# Pairing a minibinder with the strands of a LysR substrate-binding protein

A binder that joins another protein's β-strands has to satisfy backbone hydrogen bonds while fitting its side chains among those already there. The target, a LysR family transcriptional regulator substrate-binding protein from Parasutterella, posed this problem at a site where hydrophobic strands lay beside polar helices and loops. All structures and binding outcomes described here were computed, and none was measured.

Target sequence: MQKFTAQYPHVHFEIYSADSDDLKRSMDENKLDLAILLEPVESAKYDKTSIPAKDRWGLVVRKADFPSDRKEMTFSEVVATPLILPRRFIVLEEISSWLEVSDKDLKVAAYHNLPSNALDLISSGMGALLCVEGSFTNRGKSGLRFVPITPERVSGHVAVKKKKSYR

Starting minibinder, 73 residues: SEIITITLRVRSRKTGRIVEIEITIDLDDGSATVRYLDDDDDPEAIAAAVSAIAQAILGRPPDDAEFAIRIDI

In the starting model, the binder's fourth strand, Phe67 to Asp72, paired with target residues His12 to Tyr16 on one side and Asp33 to Ile36 on the other. Its helix, first strand and loops supplied the surrounding contacts. Each design introduced binder mutations into the best design so far.

## The helix and neighbouring loops

When Ala45→Leu/Ala52→Gly/Ala68→Leu was introduced, predicted binding was looser. In the binder's helix, Ala45 had only grazed the target, while Ala52 had rested against target Phe4, Tyr8 and Phe13. Binder Ala68, in the fourth strand, had fitted against target Leu23, Leu32 and Ala35. The variant could not be placed reliably, so crowding by leucine and weakening of the helix by glycine remained conjectures.

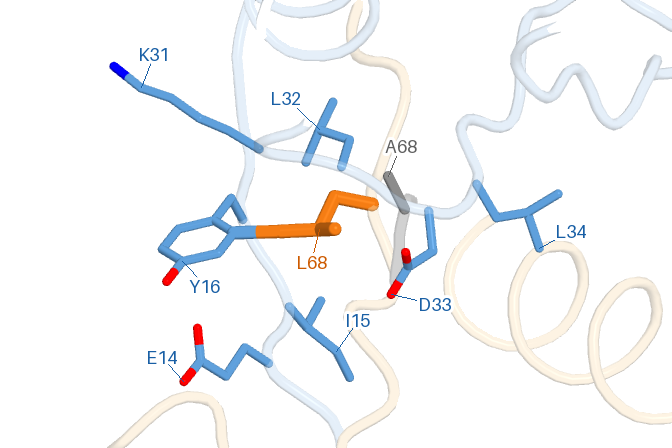
Ala68→Leu is shown near target Tyr16, Leu32 and Leu34, with the old side chain gray, the new one orange and target residues blue. In every panel, a dashed line is a polar contact in that particular model; a bond that most other predictions lack is treated as absent in the text.

Binding was evaluated for Leu8→His/Pro62→Asn, which was predicted to hurt it. Binder Leu8, in the first strand, had touched target Leu34, whereas loop residue Pro62 had no consistent partner. No dependable complex emerged. A polar histidine may have suited the hydrophobic contact poorly, or losing proline may have loosened the loop.

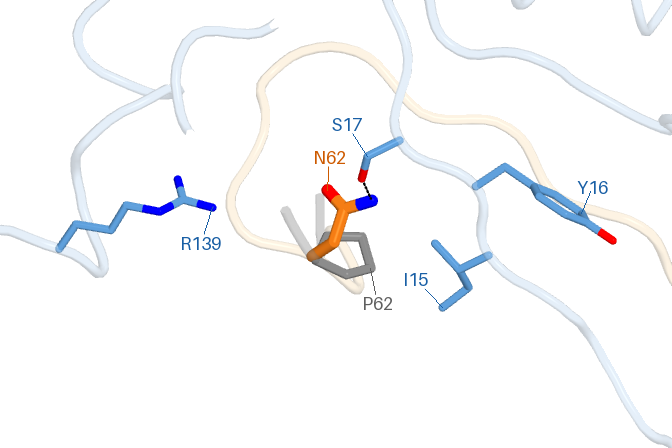
Pro62→Asn is shown with target Ile15, Tyr16, Ser17 and Arg139.

The modelled effect of Asp63→Asn on binding was essentially null. This loop residue kept its backbone hydrogen bond to target Arg139 and now also packed against it, while some contacts elsewhere lapsed. The negative charge therefore appeared dispensable, and the starting design was retained.

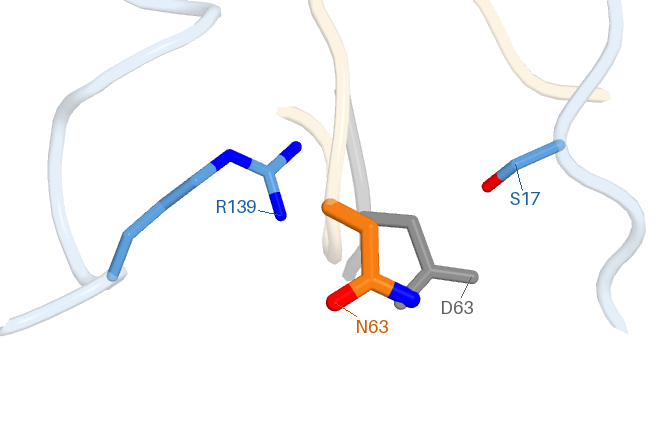
Asp63→Asn is shown with target Ser17 and Arg139.

With Leu27→Phe/Ala48→Gly/Asp63→Gln, predicted binding improved over the starting design. The larger loop residue Phe27 reached target Ile51 as well as Pro52. Binder Gly48, in the helix, gave up packing against target Tyr8, and binder Gln63 lost the backbone bond to target Arg139. Added hydrophobic burial was a plausible explanation, although no mutation was isolated. All three were carried forward.

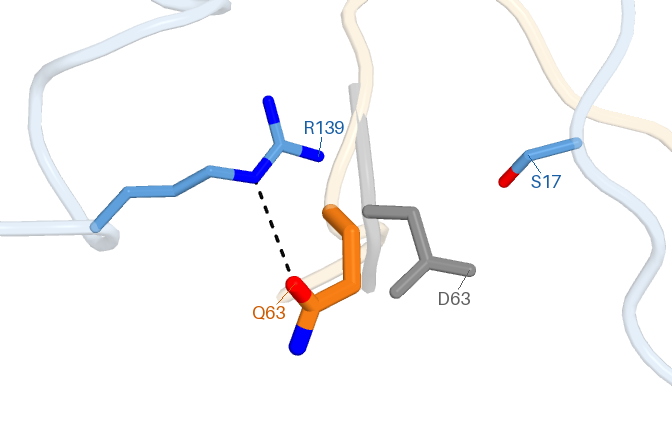
Asp63→Gln is shown with target Ser17 and Arg139.

## The approach to the fourth strand

Introducing Gln63→Tyr/Glu66→Met gave looser computed binding than the best design so far. The tyrosine lay against target Arg139, and the methionine spread over target Ala18 to Ser20, Leu37 and Leu38. However, the glutamate's hydrogen bonds to target Ser20 and the Leu38 backbone disappeared, suggesting that broader packing did not repay the loss of polar anchoring.

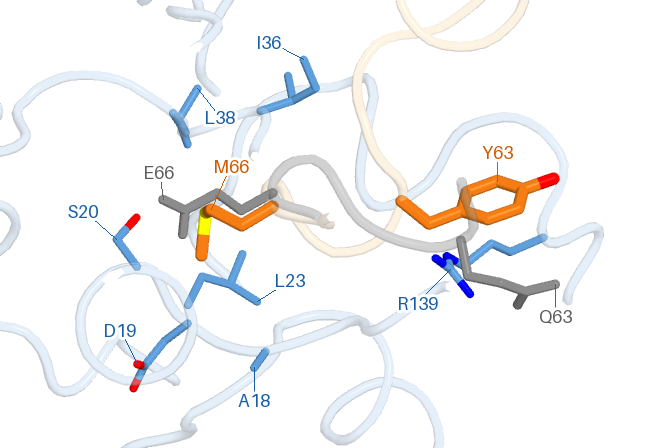
Glu66→Met and Gln63→Tyr are shown with target Ser20, Leu38 and Arg139.

Pro61→Tyr was evaluated next and greatly helped predicted binding. In this binder loop, proline had touched only target Met1. Tyrosine also reached target Phe13 and Ile15, and its backbone hydrogen-bonded to target Asn138, as did that of binder Gly59. The ring probably covered hydrophobic surface beyond proline's reach, while removing proline freed the backbone and restored an amide hydrogen. This became the best design so far.

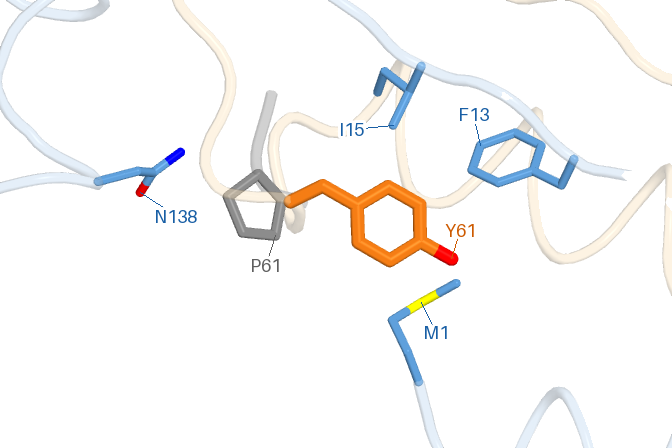
Pro61→Tyr is shown with target Met1, Phe13, Ile15 and Asn138.

The predicted effect of Ala68→Ile/Ile71→Gln was strongly unfavorable. In the binder's fourth strand, Ala68 had contacted target Tyr16 and Leu32, and Ile71 had contacted target Val11 and Phe13. The variant had no trustworthy placement. A branched side chain may have overfilled the first site, and an amide may have been costly to bury in the second.

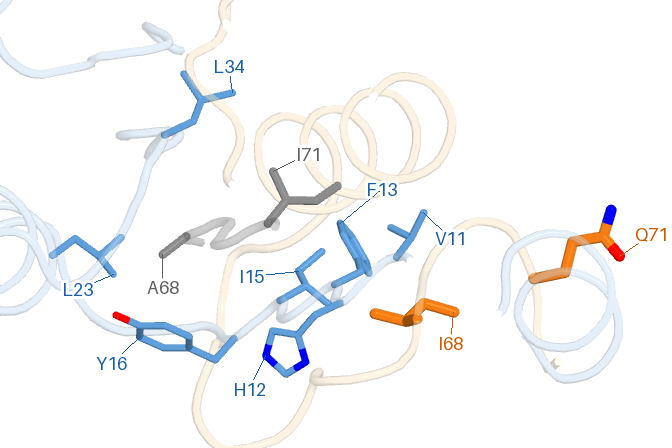
Ala68→Ile/Ile71→Gln is laid onto the earlier design's pose near target Val11, Phe13 and Tyr16.

With Ala65→Gln/Ala68→Gly, modelled binding held steady against the best design so far. Where the loop alanine had scarcely met the target, glutamine hydrogen-bonded to target Asp55, Asn138 and His157. Glycine preserved strand pairing with target Tyr16 but surrendered side-chain packing. The new bonds may have been offset by desolvation and by contacts lost nearby. The pair was not adopted.

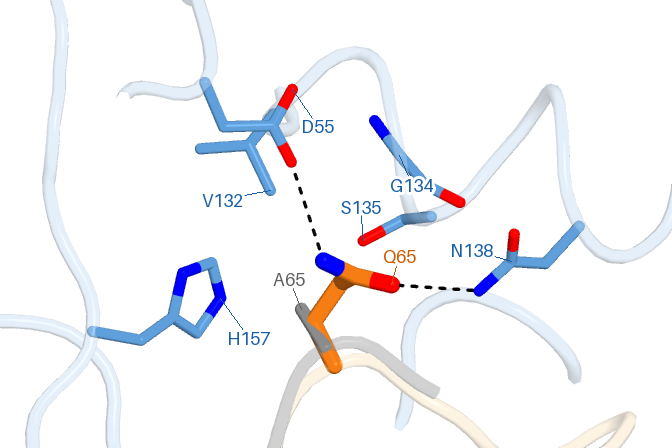
Ala65→Gln is shown with target Asp55, Asn138 and His157.

When Ala45→Ile/Ala52→Gly/Ala65→Gln was introduced, predicted binding was much looser. Binder Ile45 still only brushed target Val11, and the glutamine now bonded to target Ser135 and, through its backbone, His157. Binder Gly52 lost packing against target Phe4 and Phe13, while binder Tyr61 lost target Phe13 and Ile15. Because the glutamine had been tolerated in the preceding design, the helix mutations seemed the likelier cause.

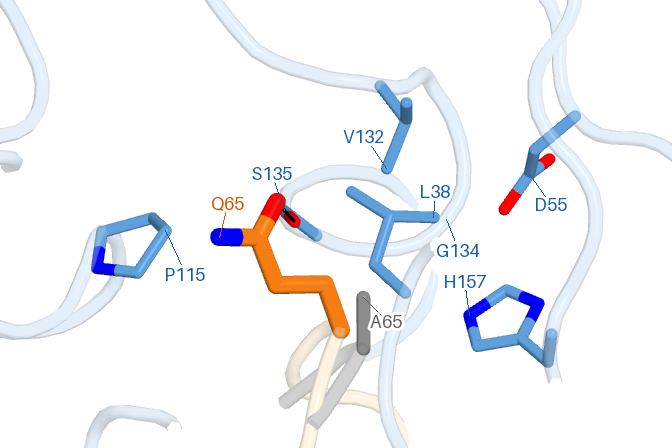
Ala65→Gln is shown with target Pro115, Ser135 and His157.

## The strands and their flanking contacts

Binding was evaluated for Ile4→Leu/Thr7→Glu/Asp64→Leu, which hurt it in the model. On the binder's first strand, Leu4 exchanged target Pro52 for Ile51, and Glu7 gained a salt bridge with target Lys164. Binder Asp64 had hydrogen-bonded to target Ser116 and Ser135 and paired with the charge of target Arg139. Leucine left that site for target Ile51 and His157, a loss that may have outweighed the new bridge.

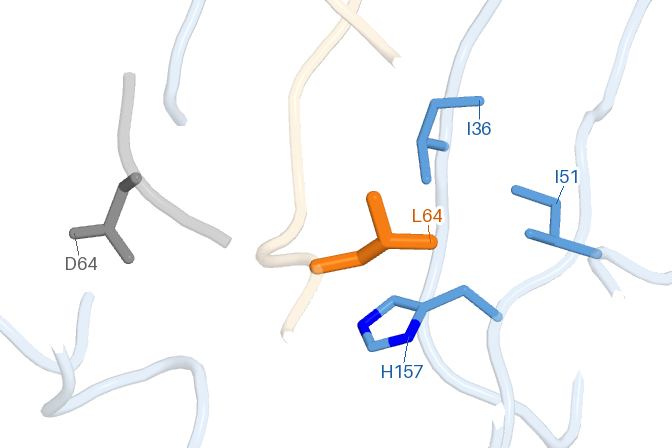
Asp64→Leu is shown near target Ile36, Ile51 and His157, with the old binder laid onto the new pose.

The computed effect of Thr7→Val/Ile57→Thr/Tyr61→Lys on binding was strongly unfavorable. Binder Thr7 had made a backbone bond to target Lys161, and binder Ile57 had made only glancing contact from the helix. Lysine removed the ring that had covered target Phe13 and Ile15. That was a plausible source of the loss, but without a reliable complex or separate variants it could not be singled out.

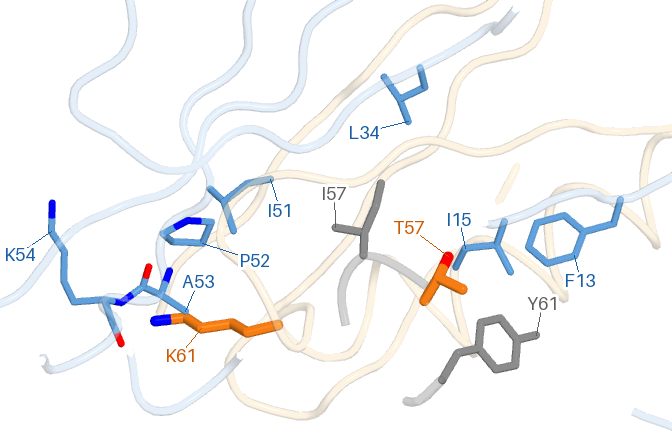
Tyr61→Lys and Ile57→Thr are laid onto the earlier design's pose near target Phe13, Ile15, Leu34 and Ile51.

With Phe67→Trp/Ile69→Glu/Arg70→Lys, predicted binding deteriorated sharply. Along the binder's fourth strand, Phe67 had lain against target Ile15 and Ile36, Ile69 against target Phe13 and Leu34, and Arg70 against target Glu14, Lys31 and Leu32. The variant's position was unresolved. Burying a carboxylate among hydrophobic residues seemed the most likely penalty, although the bulkier tryptophan or shorter lysine could have contributed.

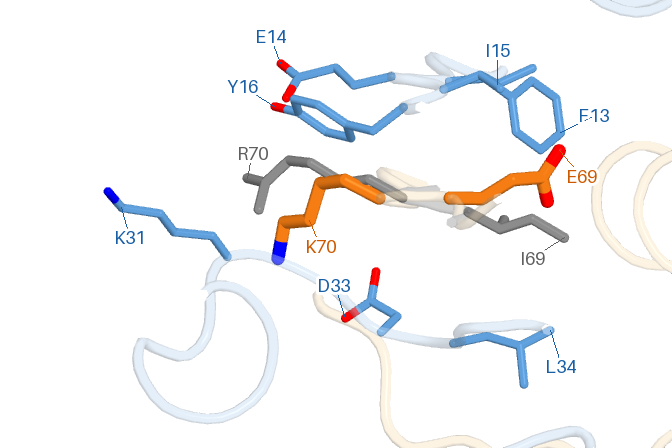
Arg70→Lys and Ile69→Glu are shown with target Phe13, Glu14 and Leu34.

Introducing Asp64→Leu alone gave looser predicted binding. The loop residue again abandoned target Ser116, Ser135 and Arg139, settling against target Ile51, Ala53 and His157. This mutation was thus sufficient for a loss without the first-strand changes. A short carboxylate probably suited the start of the target helix at Ser116, where backbone and hydroxyl groups offered hydrogen bonds that leucine's side chain could not accept.

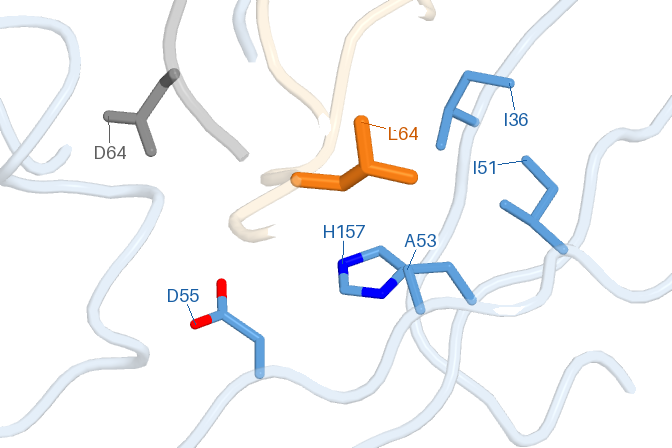
Asp64→Leu is shown near target Ile51, Ala53 and His157, with the old binder laid onto the new pose.

## The surface around target Phe13

Ala52→Met/Ala68→Gly was then evaluated and helped predicted binding. From the binder's helix, methionine kept contact with target Phe13 and traded target Phe4 for Tyr8 and Val11. Glycine again retained only its backbone pairing with target Tyr16. Since glycine had earlier appeared in a neutral design, the long, flexible methionine was the likelier contributor, though it was never tested alone. Both mutations were carried forward.

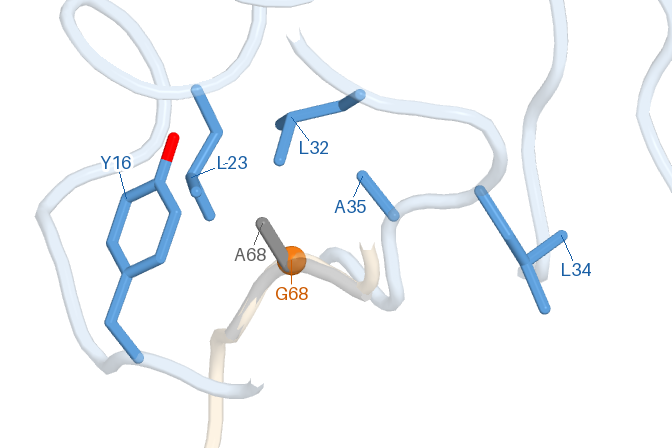
Ala68→Gly is shown with target Tyr16, Leu23 and Leu32.

The modelled effect of Ile69→Arg/Arg70→His/Asp72→Tyr on binding was strongly unfavorable. All three binder positions had paired through their backbones with target strands, and the variant could not be located with confidence. As with the earlier glutamate, a charge in place of the isoleucine between target Phe13 and Leu34 may have disrupted the strand, but both designs carried other mutations.

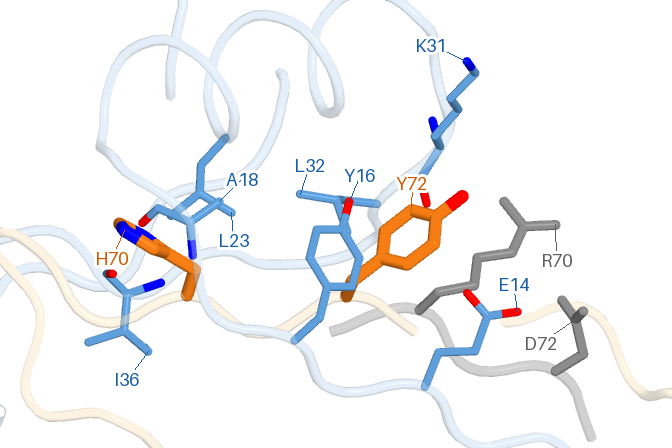
Arg70→His and Asp72→Tyr are laid onto the earlier design's pose, with target Glu14, Tyr16 and Lys31.

With Leu8→Tyr/Phe67→Gln, computed binding fell far below that of the best design so far. The tyrosine still touched target Leu34. Glutamine kept its backbone pairing with target Ile36 but lost the ring's packing against target Ile15 and Ile36, and binder Met52 and Tyr61 also shed contacts. Strand pairing apparently needed hydrophobic support, although a cost from the tyrosine could not be excluded.

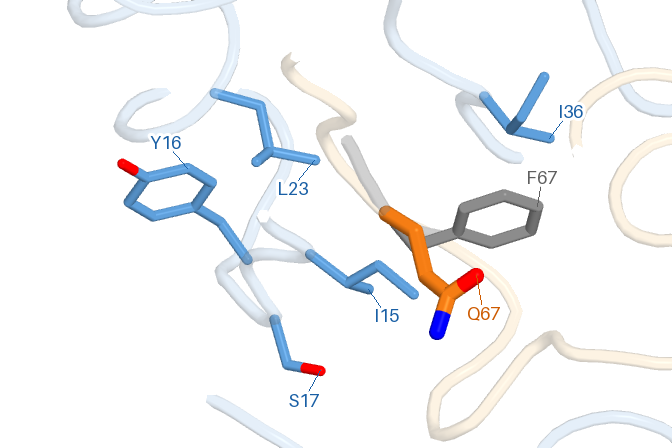
Phe67→Gln is shown with target Ile15 and Ile36.

When Glu20→Gln/Ile71→Phe was introduced, predicted binding was looser. Neutralizing Glu20, on the binder's second strand, removed a salt bridge with target Lys164. The phenylalanine kept contact with target Phe13 but leaned on target Asp33 instead of Val11. Either the lost charge pair or a poorer hydrophobic fit could have explained the result, and neither mutation was kept.

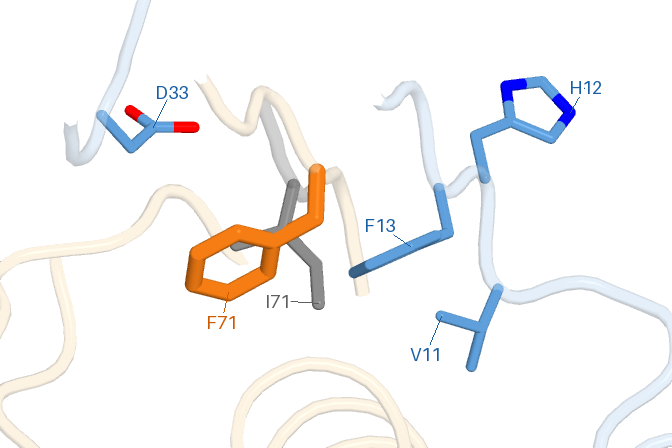
Ile71→Phe is shown with target Val11, Phe13 and Asp33.

## The interface as a whole

The best design overall carried Leu27→Phe/Ala48→Gly/Ala52→Met/Pro61→Tyr/Asp63→Gln/Ala68→Gly. It was predicted to bind far better than the start, and its interface was modelled with confidence.

Final sequence: SEIITITLRVRSRKTGRIVEIEITIDFDDGSATVRYLDDDDDPEAIAGAVSMIAQAILGRYPQDAEFGIRIDI

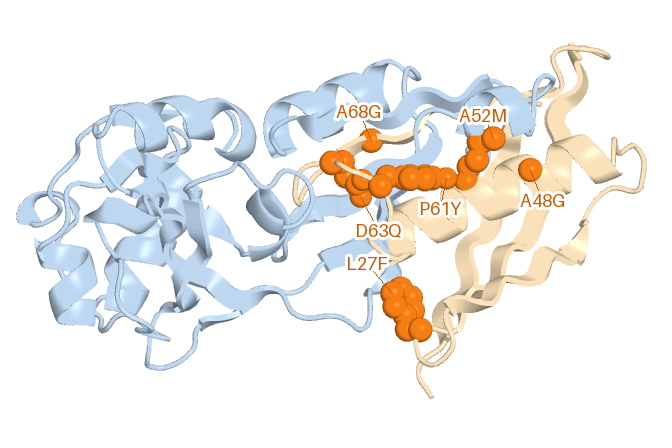
The final complex is shown with the target pale blue, the binder pale orange and side chains that differ from the start as orange spheres.

The predictions favored a binder strand paired on both edges, with hydrophobic Phe67, Ile69 and Ile71 meeting target Val11, Phe13, Ile15, Leu34 and Ile36, and with alanine or glycine at binder position 68. The clearest single-mutation evidence supported Tyr61, covering target Phe13 and Ile15, and Asp64, bonding to target Ser116 and Ser135. Combined mutations also pointed to larger hydrophobic residues at binder positions 27 and 52 and to glutamates at 20 and 66, while position 63 did not need a charge.

The predictions disfavored leucine at binder position 64. Less certainly, because the mutations came in groups, they argued against polar or charged replacements at binder positions 67, 69 and 71, lysine at 61, bulk at 68 and glycine at 52.